User: A tyrosine on one of the target's helices lies against this nanobody. The target is 5-carboxymethyl-2-hydroxymuconate Delta-isomerase from Phyllobacteriaceae.

Target: MPHITIEYSAGSSRRIDIDALARAVHSAAQSSGHFAPNVVRTFAQEANFSCVADEADDNCFVQIIMRMAPGRTREVRKEISQLVFAAAAYAVAKELERGRLGLRIDITESDPELSVSRNTLPL

Starting nanobody: EVQLLESGGGLVQPGGSLRLSCAASGFTLEVFLSSWVRQAPGKGPEWVSGINAGTGRTYYADSVKGRFTISRDNSKNTLYLQMNSLRAEDTAVYYCAKLAIDDSGKASDYRGQGTLVTVSS

Structure prediction before any mutation:
């Protein structure tokens, strides 16, 4: 049940289609084949305030954090991060080429003994 | 110098098939994912399909799953996309794209100039 958080720096939505980015990331995670259908959750949030690198006005940074249950090997997690990174990179390719955007993905694992959930969404 | 050259696009009727090719040369960095990305007129780029360079595992967007097949021939350094059961909404410029990574984990994105696929009656 992966939980994906996309954080982006203040003002990034002026040049980045955040909806398209979030959909691309969500679809890539589902396409990986390493998660059950319909369990991926993707959220995108703008920072209220941010300082990026040298703080030039048009600097943007997008970071993607995928939290998932443990049990996948390092190689599977590497495969997932690369696929989701690629989908994000293609969705924001214009700003990457412009040279004012940083893009990053990291994977973390949850502790199942510290997680409680109930999900009534259709599968 | 890195070069990616797409070919195989054209005009095809709905329900038809095309096979796209991408010849690659000049890479010095390790490519970790090879992809097809398409851009329909007036729309943003859409990732279509990918293949992991190490494992050969293939991935597809839901919109093309079951109709498109990505493959490669490593001896010719060529990536392919077999497109079957084509629909009008598949009309786009199709780009070959590769992501490479250096020893520090920094990714570089490479793209060709694209090949146009038009699906029309």
């Amino acid at each position: 049940m992966p939980h994906i958080t996309i954080e982006y720096s203040a003002g990034s939505s002026r040049r980045i289609d955040i909806d398209a980015l979030a959909r691309a990331v969500h679809s890539a995670a589902q396409s990986s084949g390493h998660f059950a259908p319909n369990v991926v959750r993707t959220f995108a949030q703008e920072a209220n305030f941010s300082c990026v690198a040298d703080e030039a006005d048009d600097n943007c940074f997008v970071q993607i954090i995928m939290r998932m249950a443990p049990g996948r090997t390092r190689e599977v997690r590497k495969e997932i991060s690369q696929l989701v990174f690629a989908a994000a990179a293609y969705a924001v390719a214009k700003e990457l080429e412009r040279g004012r955007l940083g893009l990053r993905i990291d994977i973390t694992e949850s502790d199942p003994e510290l997680s409680v959930s109930r999900n009534t969404l259709p599968l | 110098e890195v070069q990616l050259l797409e070919s195989g696009g054209g005009l095809v009727q709905p329900g038809g098939s095309l096979r796209l090719s991408c010849a690659a040369s000049g890479f010095t960095l390790e490519v970790f994912l090879s992809s097809w990305v398409r851009q329909a007129p007036g729309k943003g780029p859409e990732w279509v399909s990918g293949i992991n360079a190490g494992t050969g595992r293939t991935y597809y967007a839901d919109s093309v799953k079951g109709r498109f097949t990505i493959s490669r021939d490593n001896s010719k350094n060529t990536l392919y996309l077999q497109m079957n059961s084509l629909r009008a909404e598949d009309t786009a410029v199709y780009y070959c794209a590769k992501l490479a990574i250096d020893d520090s984990g920094k990714a570089s994105d490479y793209r060709g100039q694209g090949t146009l696929v038009t699906v029309s009656s």

What surrounds that tyrosine?

Advisor: It is Y90, numbering sequentially along each chain rather than by an antibody scheme. All structures and binding outcomes here are computed, not measured. Target Y90 meets binder S35 in CDR1, V37 and W47 in the framework, and A97 and L99 in CDR3. The binder's CDR2 reaches target S32 and E79.

User: In the binder, Y to K at position 59 and A to Y at position 107: keep or toss?

Advisor: Toss; predicted binding worsens. Binder Y59 rests against target S32, E79 and L83 and hydrogen-bonds to E79, while binder A107 lies on target F85. The variant cannot be placed reliably, so its contacts are unknown and neither mutation can be singled out.

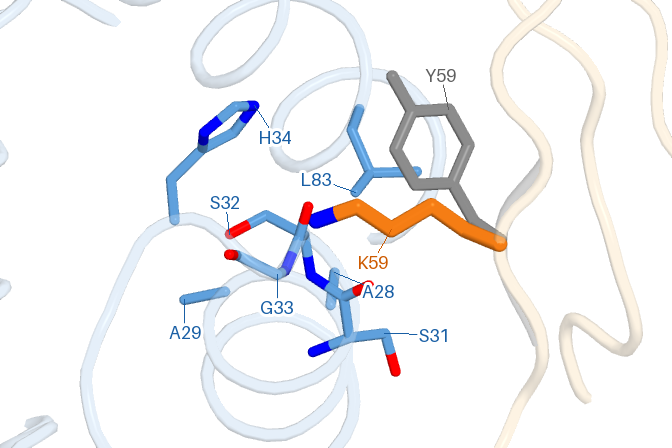
Y to K at position 59, overlaid on the earlier pose near target S32 and L83, with the old side chain gray, the new one orange and target residues blue. Each close-up shows one of several predicted models, with close polar atoms joined by dashes; the discussion ignores those that don't recur across predictions.

User: Does L to R at position 99 weaken or strengthen binding?

Advisor: It weakens it, by prediction. The leucine sits against target A86 and Y90. The arginine variant has no dependable pose, but a long, charged side chain plausibly suits this nonpolar patch poorly.

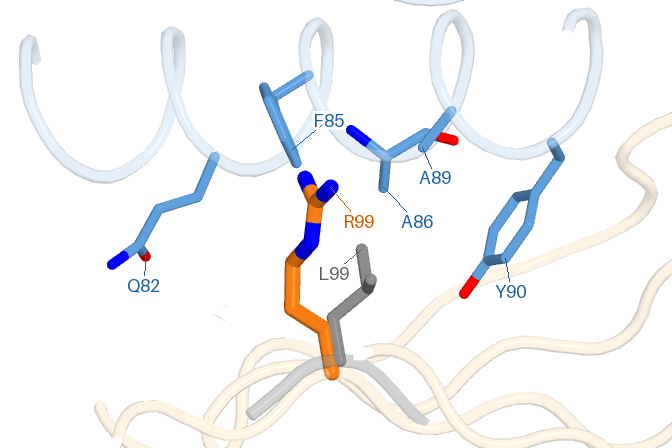
L to R at position 99, overlaid on the earlier pose near target A86 and Y90.

User: Suppose the binder takes R to N at position 57. What happens?

Advisor: Probably little change in modelled binding, so the starting design stays. In CDR2, R57 forms a salt bridge with target E79 and a hydrogen bond to the target backbone at S32. Asparagine loses both but touches and hydrogen-bonds to E79, which may compensate.

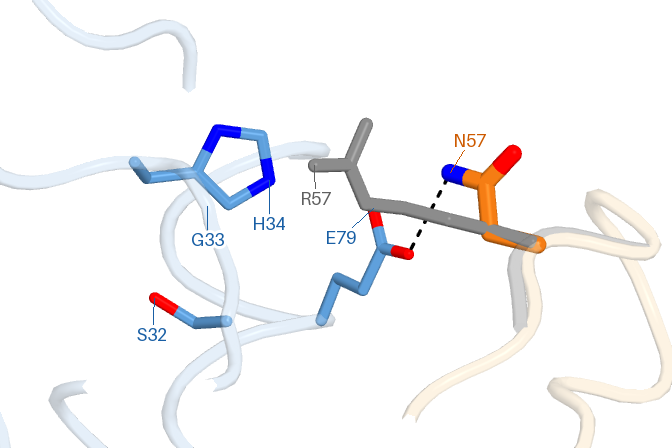
R to N at position 57, with target S32 and E79.

User: I to V at position 101 and D to V at position 109: keep or toss?

Advisor: Keep; predicted binding improves greatly, making this the best design so far. In CDR3, D109 only grazes target Y90, whereas V109 nestles against A89 and Y90. Position 101 goes from no stable contact to brushing target Q82. Binder W47 also gains target A28 and A87, and binder Y59 gains target S31. Replacing a charge with a nonpolar group beside Y90 is a likely explanation, though neither mutation is tested alone.

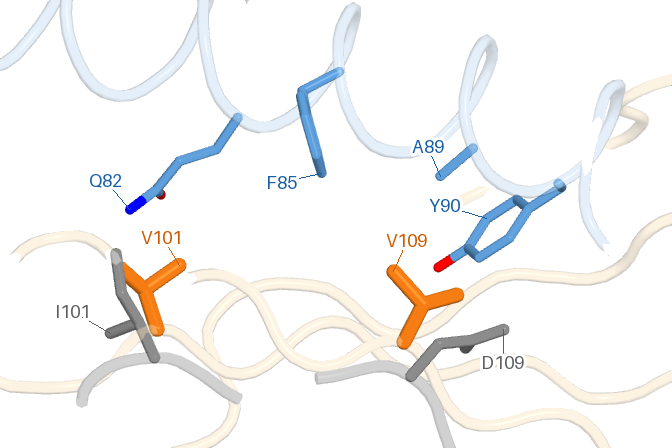
D to V at position 109 and I to V at position 101, with target Q82, A89 and Y90.

User: On that design, do Y to T at position 59 and A to D at position 97 weaken or strengthen binding?

Advisor: They weaken predicted binding sharply, and no reliable pose emerges. Threonine removes the ring that spans target S31, S32, E79 and L83, while aspartate puts a charge where alanine meets target Y90. Either could be responsible.

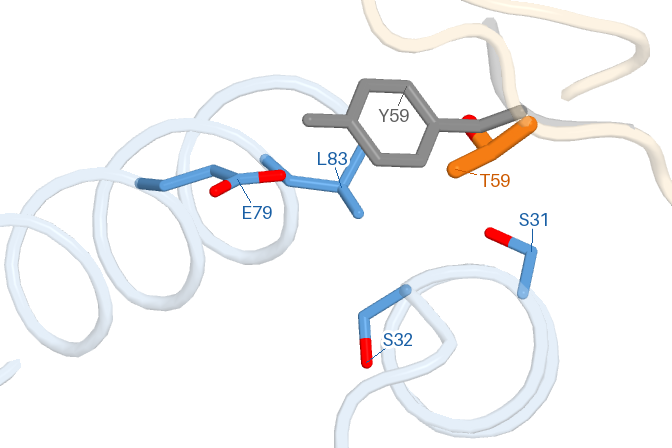
Y to T at position 59, overlaid on the earlier pose near target S31, S32, E79 and L83.

User: Suppose R to K at position 57 comes with A to G at position 107. What follows?

Advisor: Little change is predicted, and neither is carried forward. Lysine reproduces arginine's salt bridge to target E79 and its hydrogen bonds to H34 and the S32 backbone. Glycine, lacking alanine's methyl group, only skims target F85.

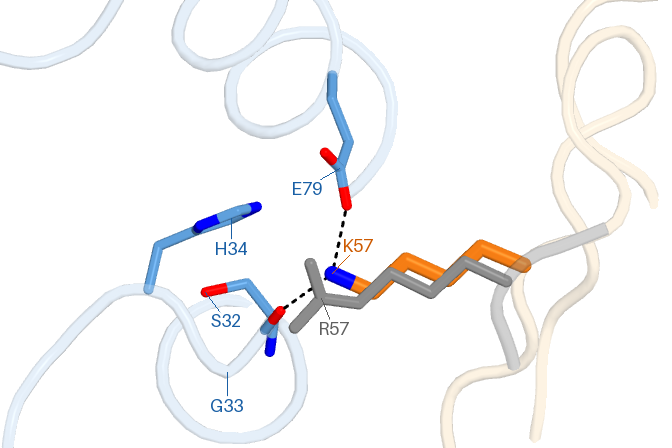
R to K at position 57, with target S32, H34 and E79.

User: R to G at position 57: keep or toss?

Advisor: Toss; computed binding is much worse. The links to target S32, H34 and E79 vanish, with nothing lasting in their place. Since asparagine is tolerated in the starting design, the need seems to be a polar side chain that reaches E79, not necessarily a charged one.

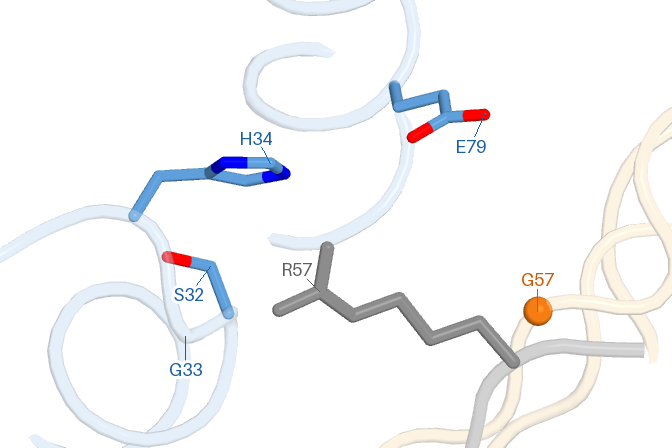
R to G at position 57, with target S32, H34 and E79.

User: Does A to S at position 97 weaken or strengthen binding?

Advisor: It weakens it in the prediction. Alanine fits against target Y90, but serine hardly touches it. Even a small hydroxyl seems less welcome there than a plain methyl group.

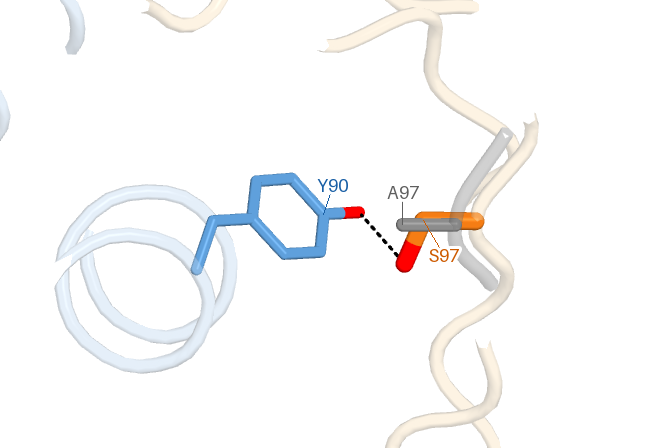
A to S at position 97, with target Y90.

User: Suppose S to N at position 35 is introduced. What happens to binding?

Advisor: It is expected to weaken. Serine lies against target Y90, and asparagine keeps that contact while adding a hydrogen bond to it. The contacts don't explain the loss, but they show that an extra hydrogen bond need not help.

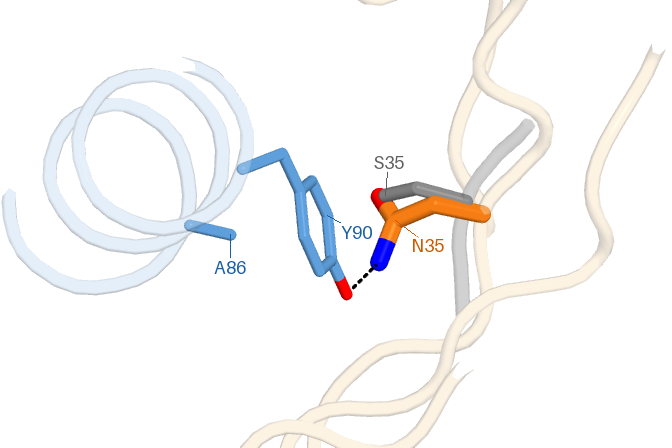
S to N at position 35, with target A86 and Y90.

User: Y to S at position 59: keep or toss?

Advisor: Toss; predicted binding falls steeply. Serine loses the hydrogen bond to target E79 and scarcely reaches S31, S32 and L83. Elsewhere, binder S35 loses target Y90, binder W47 loses target A28, and binder P45 shifts from target A91 to Y90. The large ring may therefore help seat the whole nanobody.

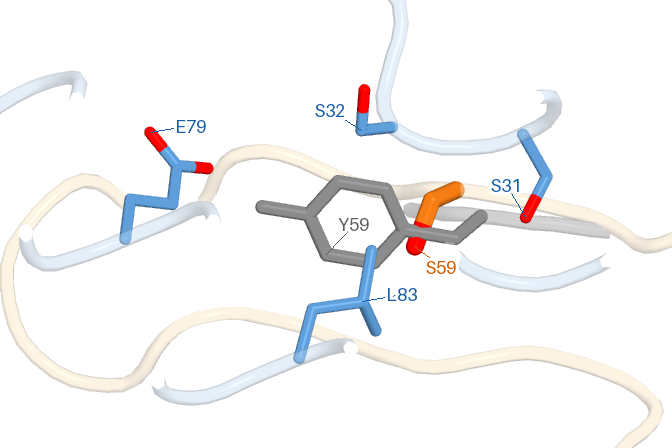
Y to S at position 59, with target S31, S32, E79 and L83.

User: Do R to K at position 57 and G to N at position 105 weaken or strengthen binding?

Advisor: They strengthen predicted binding, and both join the best design so far. Lysine preserves the bonds to target S32, H34 and E79, and binder W47 gains target S27. Position 105, in CDR3, has no persistent target contact before or after. The mutated residues' own contacts don't explain the gain, and neither earns sole credit.

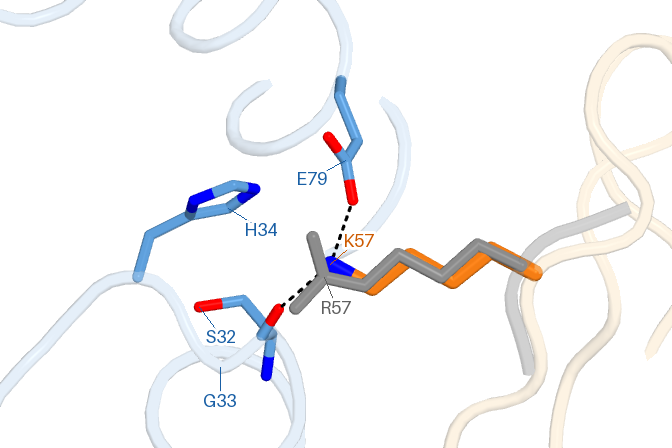
R to K at position 57, with target S32, H34 and E79.

User: Suppose A to S at position 97 and L to D at position 99 are added. What then?

Advisor: Binding is predicted to weaken greatly, with no trustworthy pose. Binder A97 touches target Y90, while binder L99 now covers target Q82, F85 and A86 and hydrogen-bonds through its backbone to Y90. The serine is already unfavorable alone, and burying aspartate's charge probably adds to the cost.

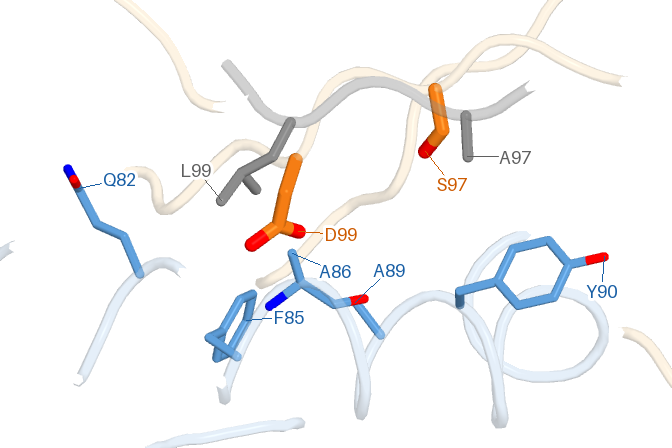
L to D at position 99 and A to S at position 97, with target F85, A86 and Y90.

User: F to N at position 32: keep or toss?

Advisor: Keep; modelled binding improves, giving a new best design so far. In CDR1, phenylalanine leans on target Q82. Asparagine only brushes it, and binder V101 now settles against Q82. Removing the bulky ring may let CDR3 fit more closely.

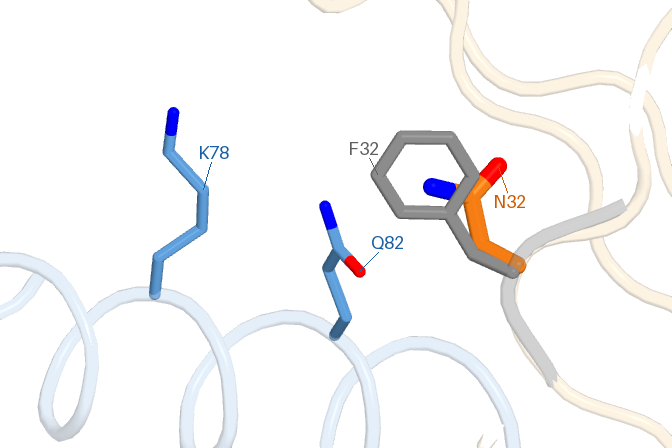
F to N at binder position 32, with target K78 and Q82.

User: Do Y to N at position 59 and Y to M at position 110 weaken or strengthen binding?

Advisor: They weaken it in the model. Asparagine still touches target S31 and L83 and hydrogen-bonds to the S31 backbone, but gives up S32 and E79. In CDR3, methionine loses tyrosine's faint contact with target Y90, while framework W47 gains target L83. Losing E79 may matter most, but the mutations aren't separated.

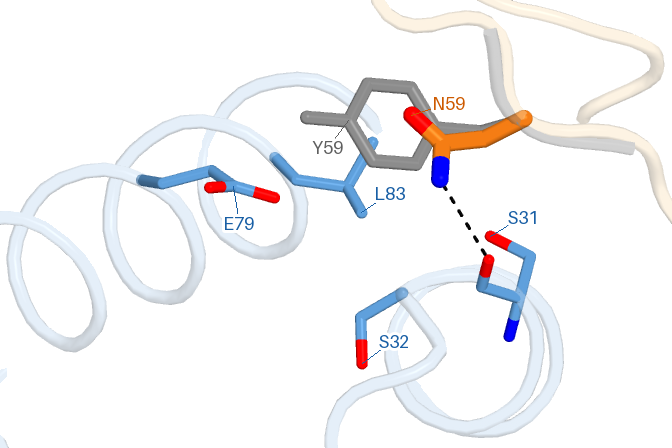
Y to N at position 59, with target S31, S32, E79 and L83.

User: Suppose the binder takes E to K at position 30. How does binding respond?

Advisor: Hardly at all, by prediction, so glutamate stays. Neither side chain at this CDR1 position holds a target contact, which may be why reversing the charge matters little. Binder N32 gains a hydrogen bond to target Q82 without evident benefit.

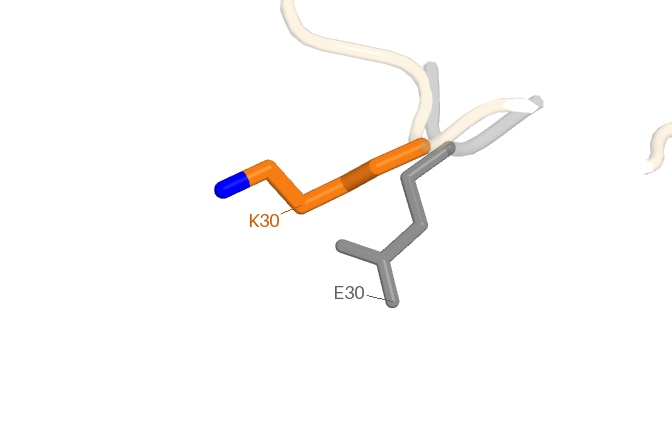
E to K at position 30, with no target residue near enough to draw.

User: Y to R at position 59 and K to S at position 98: keep or toss?

Advisor: Toss; predicted binding is far worse. Arginine forms a salt bridge with target E79, hydrogen-bonds to the S32 backbone and touches S32 and L83, but loses S31. Position 98, in CDR3, grazes target Y90 either way. Binder W47 loses target S27, A28 and A87, suggesting that the pair disturbs packing that a salt bridge cannot replace.

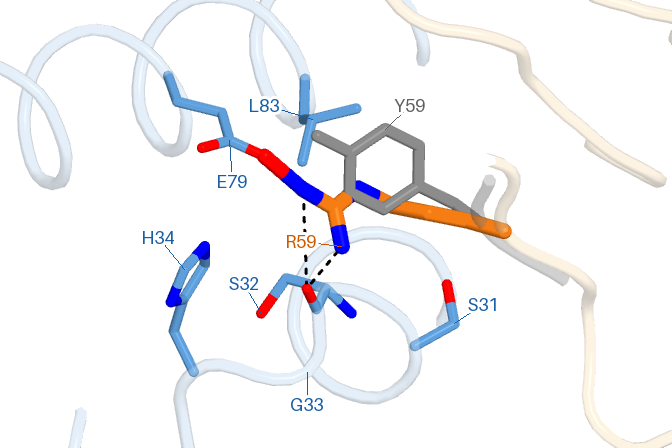
Y to R at position 59, with target S31, S32, E79 and L83.

User: Do L to H at position 99 and V to E at position 109 weaken or strengthen binding?

Advisor: They weaken computed binding severely. The leucine and valine cover target Q82, F85, A86, A89 and Y90, a mostly nonpolar helix face. Polar or charged replacements probably match it badly, though the variant's pose is too uncertain to show how.

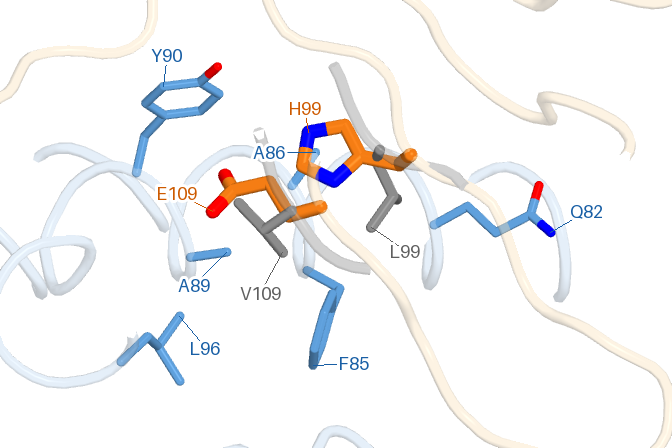
L to H at position 99 and V to E at position 109, with target F85, A86, A89 and Y90.

User: Which design is best overall?

Advisor: The one combining F to N at position 32, R to K at position 57, I to V at position 101, G to N at position 105 and D to V at position 109. It is predicted to bind far better than the start, with a confidently modelled interface.

Final nanobody: EVQLLESGGGLVQPGGSLRLSCAASGFTLEVNLSSWVRQAPGKGPEWVSGINAGTGKTYYADSVKGRFTISRDNSKNTLYLQMNSLRAEDTAVYYCAKLAVDDSNKASVYRGQGTLVTVSS

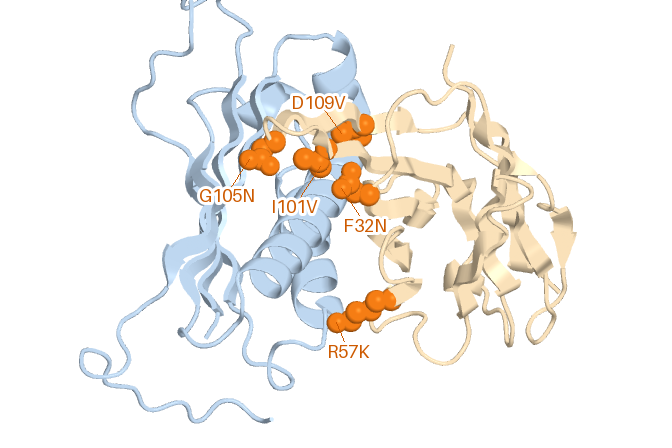
The final complex, with the target pale blue, the binder pale orange and side chains that differ from the start as orange spheres.

User: What does this target want from a binder?

Advisor: The predictions favor nonpolar cover for the target helix from Q82 to Y90: a small alanine at binder position 97, leucine at 99 and valine at 109, supported by V101 and A107. Binder S35 and V37 also flank target Y90, and framework W47 spans target A24, S27, A28, S31 and A87.

Near target S32 and E79, they favor tyrosine at binder position 59, offering both a broad ring and a hydrogen bond, and a polar side chain such as lysine or arginine at 57. At binder position 32, asparagine fares better than phenylalanine.

They argue against polar or charged replacements at binder positions 97 and 99, asparagine at 35, glycine at 57 and giving up Y59. Acidic residues at 109 also look unfavorable, though that evidence comes only from paired mutations.